Side-chain replacements in a minibinder against SadB

The target is SadB, an inner membrane lipoprotein from Enterobacteriaceae. The site lies across several of its strands and loops, which offer both nonpolar side chains and exposed backbone.

Target sequence: MHKNGKFIPLLALGFTFFLSGCDYFADKHLVEEMKEQQKEQETKINLLEKQQKEQEAKINLLEKQQATIINTTKKVTEVVGRVERKQRLFDYTELDPSQTHYFIINNGNIGLAGRILSIEPIDNGSVIHLDLVNLLSIPVSNLAFNMTWGTKKPSEAKDLPRWKQLLLNTKMDSTIELLPGAWTNVTLTLKGVSPNNLKYLKIGIDMENVIFDSIQPINDTKKKPKK

Starting binder, 92 residues: DLIIDSALAIDKDGNLIFAQALEIPHGDRKYLVPSIARVEPDGKVLLLPPREYDRGVRSADVRIEDDYVEITVEFADGTKSTRRYDFDLKLL

Every structure and outcome here is computed, and none rests on a binding measurement. Each candidate makes replacements in the parent, the best binder so far, and is compared with it. The parent changes only where stated.

Candidate 1. V45, on binder strand 4, rests against target G181. What does V45N do? Result: Predicted affinity falls, and no reliable bound structure emerges. A polar amide probably suits this close contact less well than valine's methyl groups.

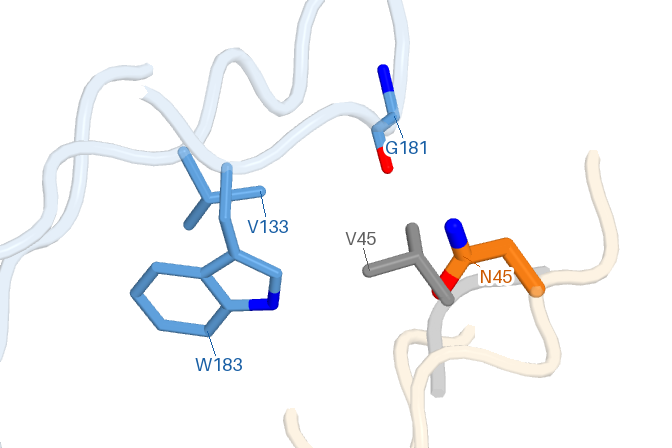
V45N on the parent's pose, with the old side chain gray, the new one orange and target V133, G181 and W183 blue. Only one of the repeated predictions is pictured each time, with dashes for its possible hydrogen bonds; the text counts only contacts that most of the models share.

Candidate 2. Binder I4 on strand 1 has no stable contact, V45 meets target G181, and loop residue P50 grazes target S137. How does I4Y/V45F/P50L fare? Result: The combination is computed to be strongly unfavorable, and its placement is uncertain. Phenylalanine may crowd position 45, but the replacements cannot be judged separately.

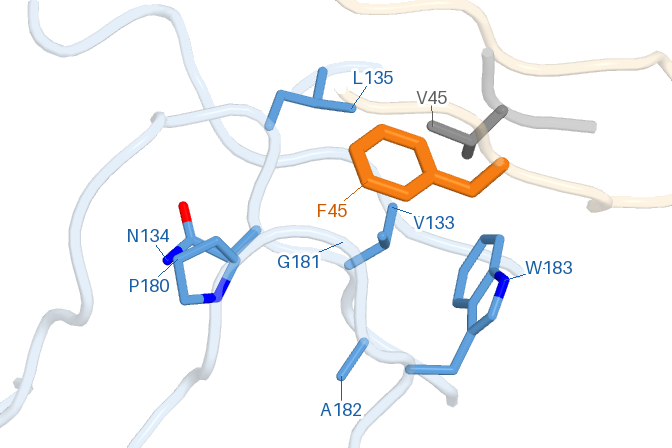
V45F among target V133, L135, P180, G181 and W183.

Candidate 3. E52 sits in a binder loop without a lasting target contact. What follows from E52Y? Result: Predicted affinity rises, making this the parent. The binder shifts, and Y52 lies against target I215, Q216 and P217, forming backbone hydrogen bonds with Q216 and I218. Binder H26 and Y31 also reach target F212. An uncharged residue probably settles against this largely nonpolar loop more readily than glutamate does.

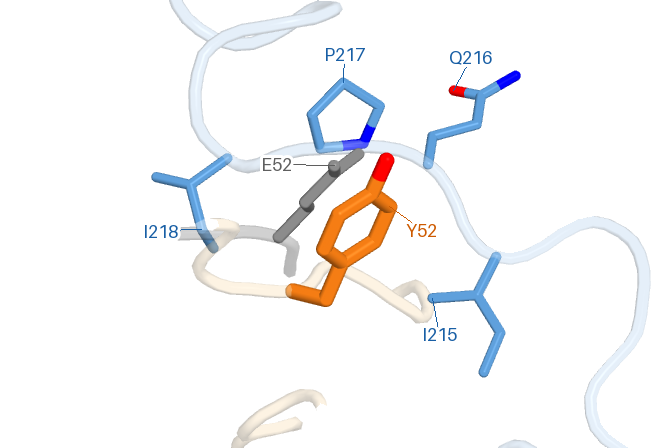
E52Y beside target I215, Q216, P217 and I218, with the earlier binder laid onto the new pose.

Candidate 4. Binder Y52 now lines target I215, Q216 and P217. What happens with the smaller side chain of Y52T? Result: Predicted affinity is about the same, so tyrosine stays. Threonine packs only against target I215 but keeps the backbone bonds to Q216 and I218, suggesting that backbone pairing matters more than the ring.

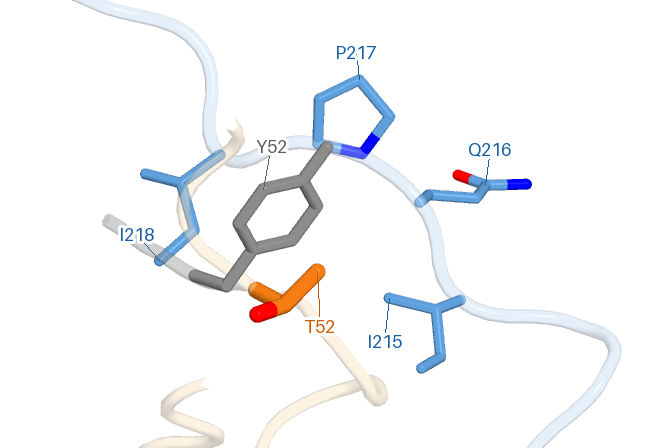
Y52T alongside target I215, Q216, P217 and I218.

Candidate 5. On binder strand 4, L47 touches target L135, P180 and G181. What is the effect of L47V? Result: Predicted affinity rises sharply, and this becomes the parent. Valine keeps target P180 and G181, while binder V45 gains target V133 and binder S81 gains target D220. The shorter side chain may let the strand sit more snugly.

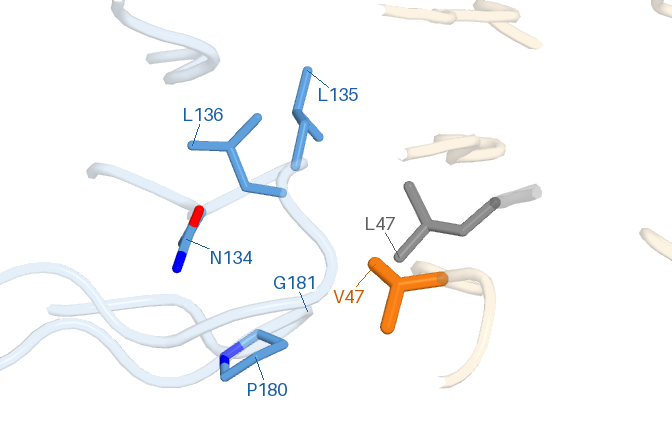
L47V near target L135, P180 and G181.

Candidate 6. Binder V47 sits against target P180 and G181. How does V47Y compare? Result: It is computed to be highly unfavorable, with no dependable pose. Since valine also outperforms leucine, space here appears limited.

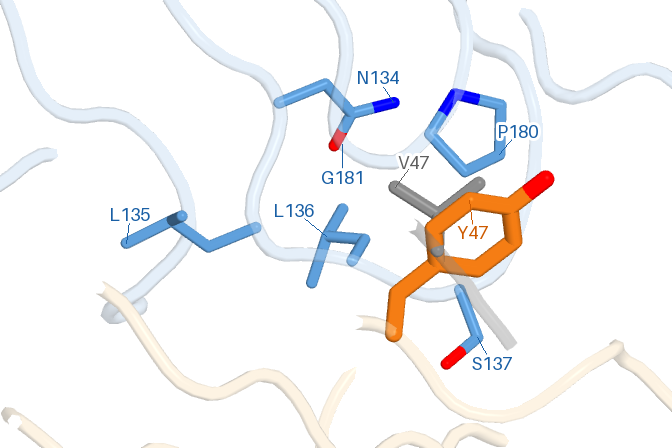
V47Y with target L135, S137, P180 and G181.

Candidate 7. Binder D5 on strand 1 forms a salt bridge with target K86, G43 on strand 4 makes a backbone hydrogen bond to target W183, and Y52 follows target I215 to I218. What does D5A/G43P/Y52W bring? Result: Predicted affinity falls steeply, and the binder cannot be placed with confidence. Proline lacks an amide hydrogen and restricts the backbone, so it could disrupt the bond at 43, though either other replacement may contribute.

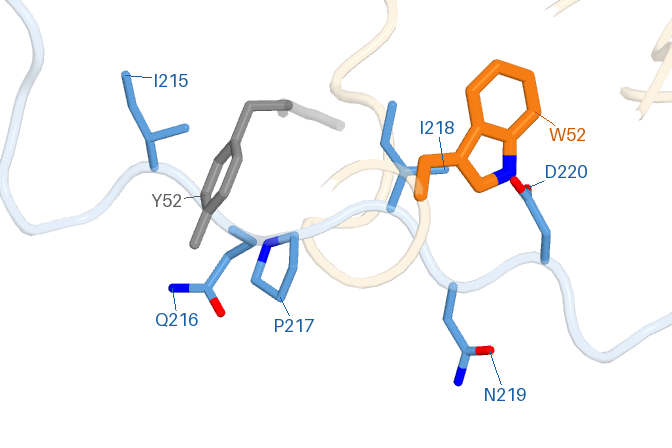
Y52W on the parent's pose, beside target I215 through D220.

Candidate 8. Binder V45 now nestles among target V133, G181 and W183. What if V45I adds one carbon? Result: The replacement is computed to be very unfavorable, leaving no trustworthy complex. Isoleucine shares valine's nonpolar, branched character, so its size is the likely problem.

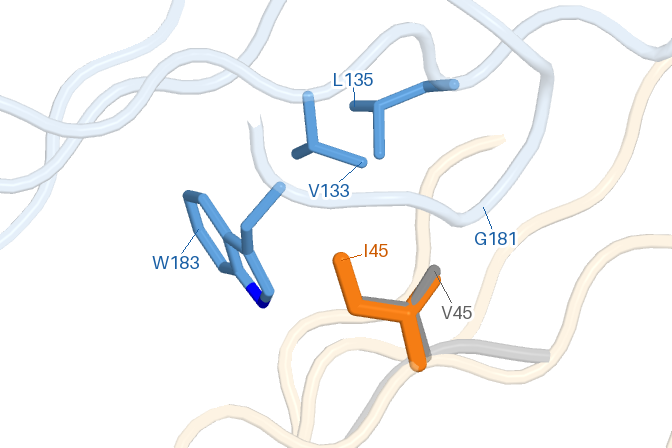
V45I amid target V133, L135, G181 and W183.

Candidate 9. R84, on binder strand 7, has no persistent target contact. What comes of R84K? Result: Predicted affinity holds roughly level, and the parent stays. Lysine also finds no steady partner and preserves the charge, which probably explains the indifference.

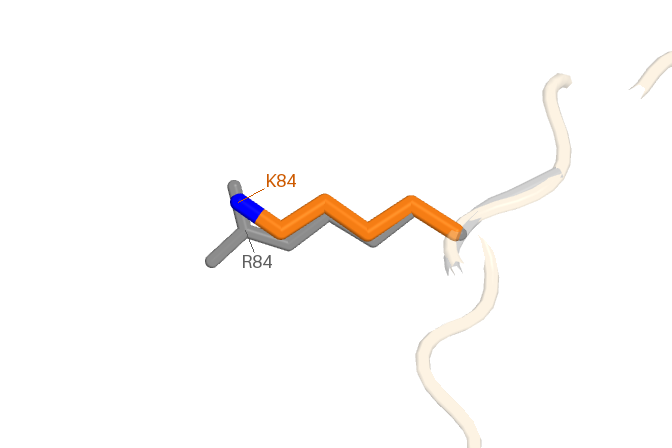
R84K with the earlier binder laid onto the new pose and no target residue close enough to draw.

Candidate 10. Q20, on binder strand 2, only brushes target I110, G111 and L136. How does Q20L turn out? Result: There is a large fall in predicted affinity. Leucine still skims target G111 and L136, while binder L8, S35 and P41 lose contacts with target I104, L136 and Y102, respectively, and others form. The binder may sit differently, but the local contacts do not explain so large a loss.

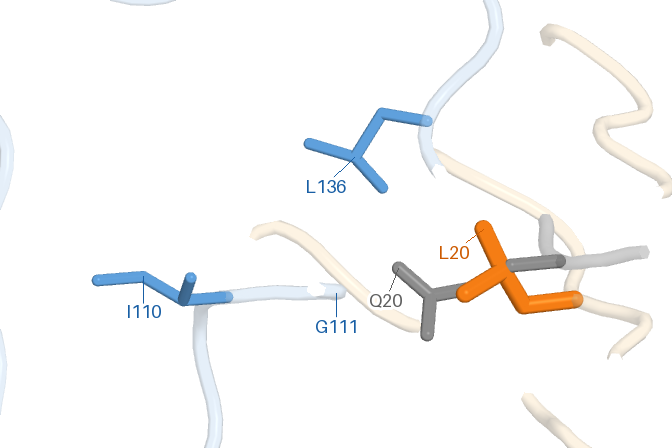
Q20L next to target I110, G111 and L136.

Candidate 11. Also on binder strand 2, F18 covers target G111, L135 and L136. What happens when F18S removes the ring? Result: The change is computed to be about neutral and is not kept. Serine touches only target L135, while binder Q20, L22 and I24 gain packing against target L136, I138 and F212, respectively, which may compensate.

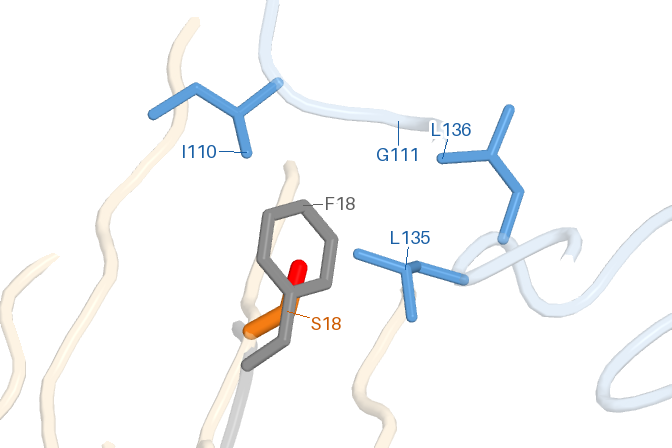
F18S facing target I110, G111, L135 and L136.

Candidate 12. Binder S6 on strand 1 touches target F90, and Q20 lightly meets target I110, G111 and L136. Binder S35 on strand 3 contacts target L136 and hydrogen bonds to the backbone of target S137. What does S6V/Q20I/S35W do? Result: Predicted affinity falls greatly, with no credible pose. Tryptophan replaces a small hydrogen-bonding group with a bulky ring, but Q20I resembles the costly Q20L, so the cause is unresolved.

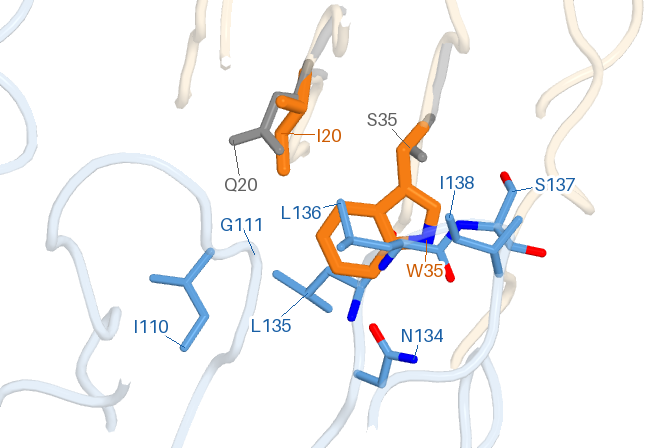
S35W and Q20I on the parent's pose, near target I110, G111, L136 and S137.

Candidate 13. Binder loop residue Y53 leans on target I218. Where does Y53V lead? Result: Predicted affinity hardly moves, and the parent is retained. Valine has no steady target contact, and binder Y52 loses its backbone bond to target Q216 while gaining target I138. The lost contacts seem dispensable or offset by new ones.

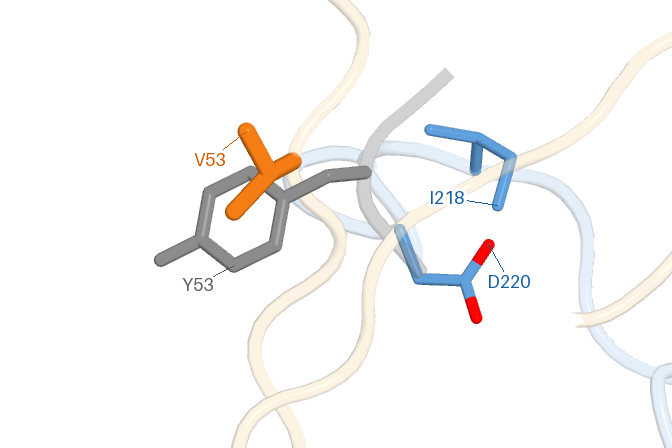
Y53V beside target I218 and D220.

Candidate 14. Binder loop residue D42 grazes target Y102 and R115, and Y52 runs along target I215 to I218. Binder R83 on strand 7 touches target I218, bonds to the N219 backbone and forms a salt bridge with D220. How does D42W/Y52Q/R83M fare? Result: The set is computed to be unfavorable. W42 meets target H101 and R115, Q52 preserves the backbone pairing, and M83 keeps only target I218. Losing arginine's polar contacts is a plausible cause, though no candidate isolates it.

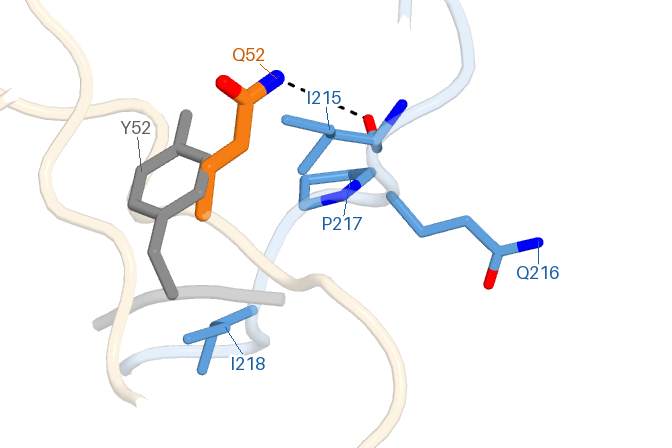
Y52Q with target I215, Q216, P217 and I218.

Candidate 15. Binder D5 pairs with target K86, L22 on strand 2 skims target L136 and N209, and V39 on strand 3 scarcely reaches target L135 and W183. What is the effect of D5K/L22Q/V39L? Result: Predicted affinity rises, and all three replacements are kept. K5 and Q22 have no stable target contacts, while L39 packs against target W183 and binder G43 gains a backbone bond to target Y102. Leucine's longer reach may help, but the gain belongs to the combination.

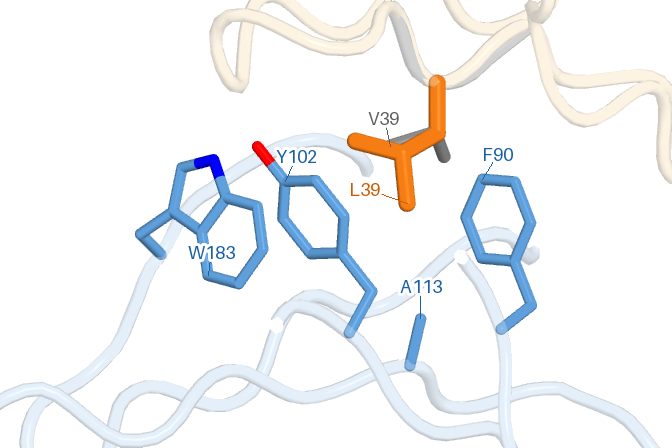
V39L near target F90, Y102, A113 and W183, with the earlier binder laid onto the new pose.

Which design is best overall? Candidate 15, carrying D5K/L22Q/V39L/L47V/E52Y, is computed to be far more favorable than the start, and its interface is modelled with confidence.

Final binder: DLIIKSALAIDKDGNLIFAQAQEIPHGDRKYLVPSIARLEPDGKVLVLPPRYYDRGVRSADVRIEDDYVEITVEFADGTKSTRRYDFDLKLL

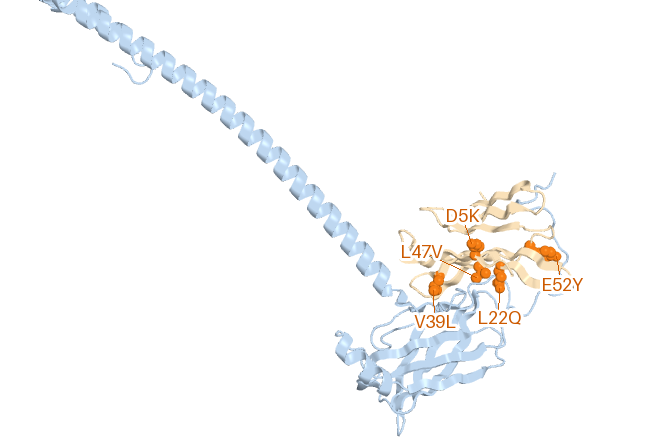
The final complex, with the target pale blue, the binder pale orange and side chains that differ from the start as orange spheres.

What does this target want from a binder? The predictions favor compact nonpolar side chains on binder strand 4: valine at 45 against target V133, G181 and W183, and valine at 47 against target P180 and G181. At binder position 52 they favor an uncharged residue along the target loop around I215, with tyrosine and threonine serving about equally.

In the best model, binder L8 and L16 also cover target I104, and binder L39 meets target W183. Binder S35 and G43 supply hydrogen bonds and look worth preserving, although they and position 39 are changed only in combinations. Binder positions 18 and 53 tolerate the smaller residues tried, and the salt bridge from D5 appears dispensable.

The predictions argue against extra bulk at binder positions 45 and 47, asparagine at 45, and leucine in place of Q20. More tentatively, they favor keeping the polar contacts of binder R83.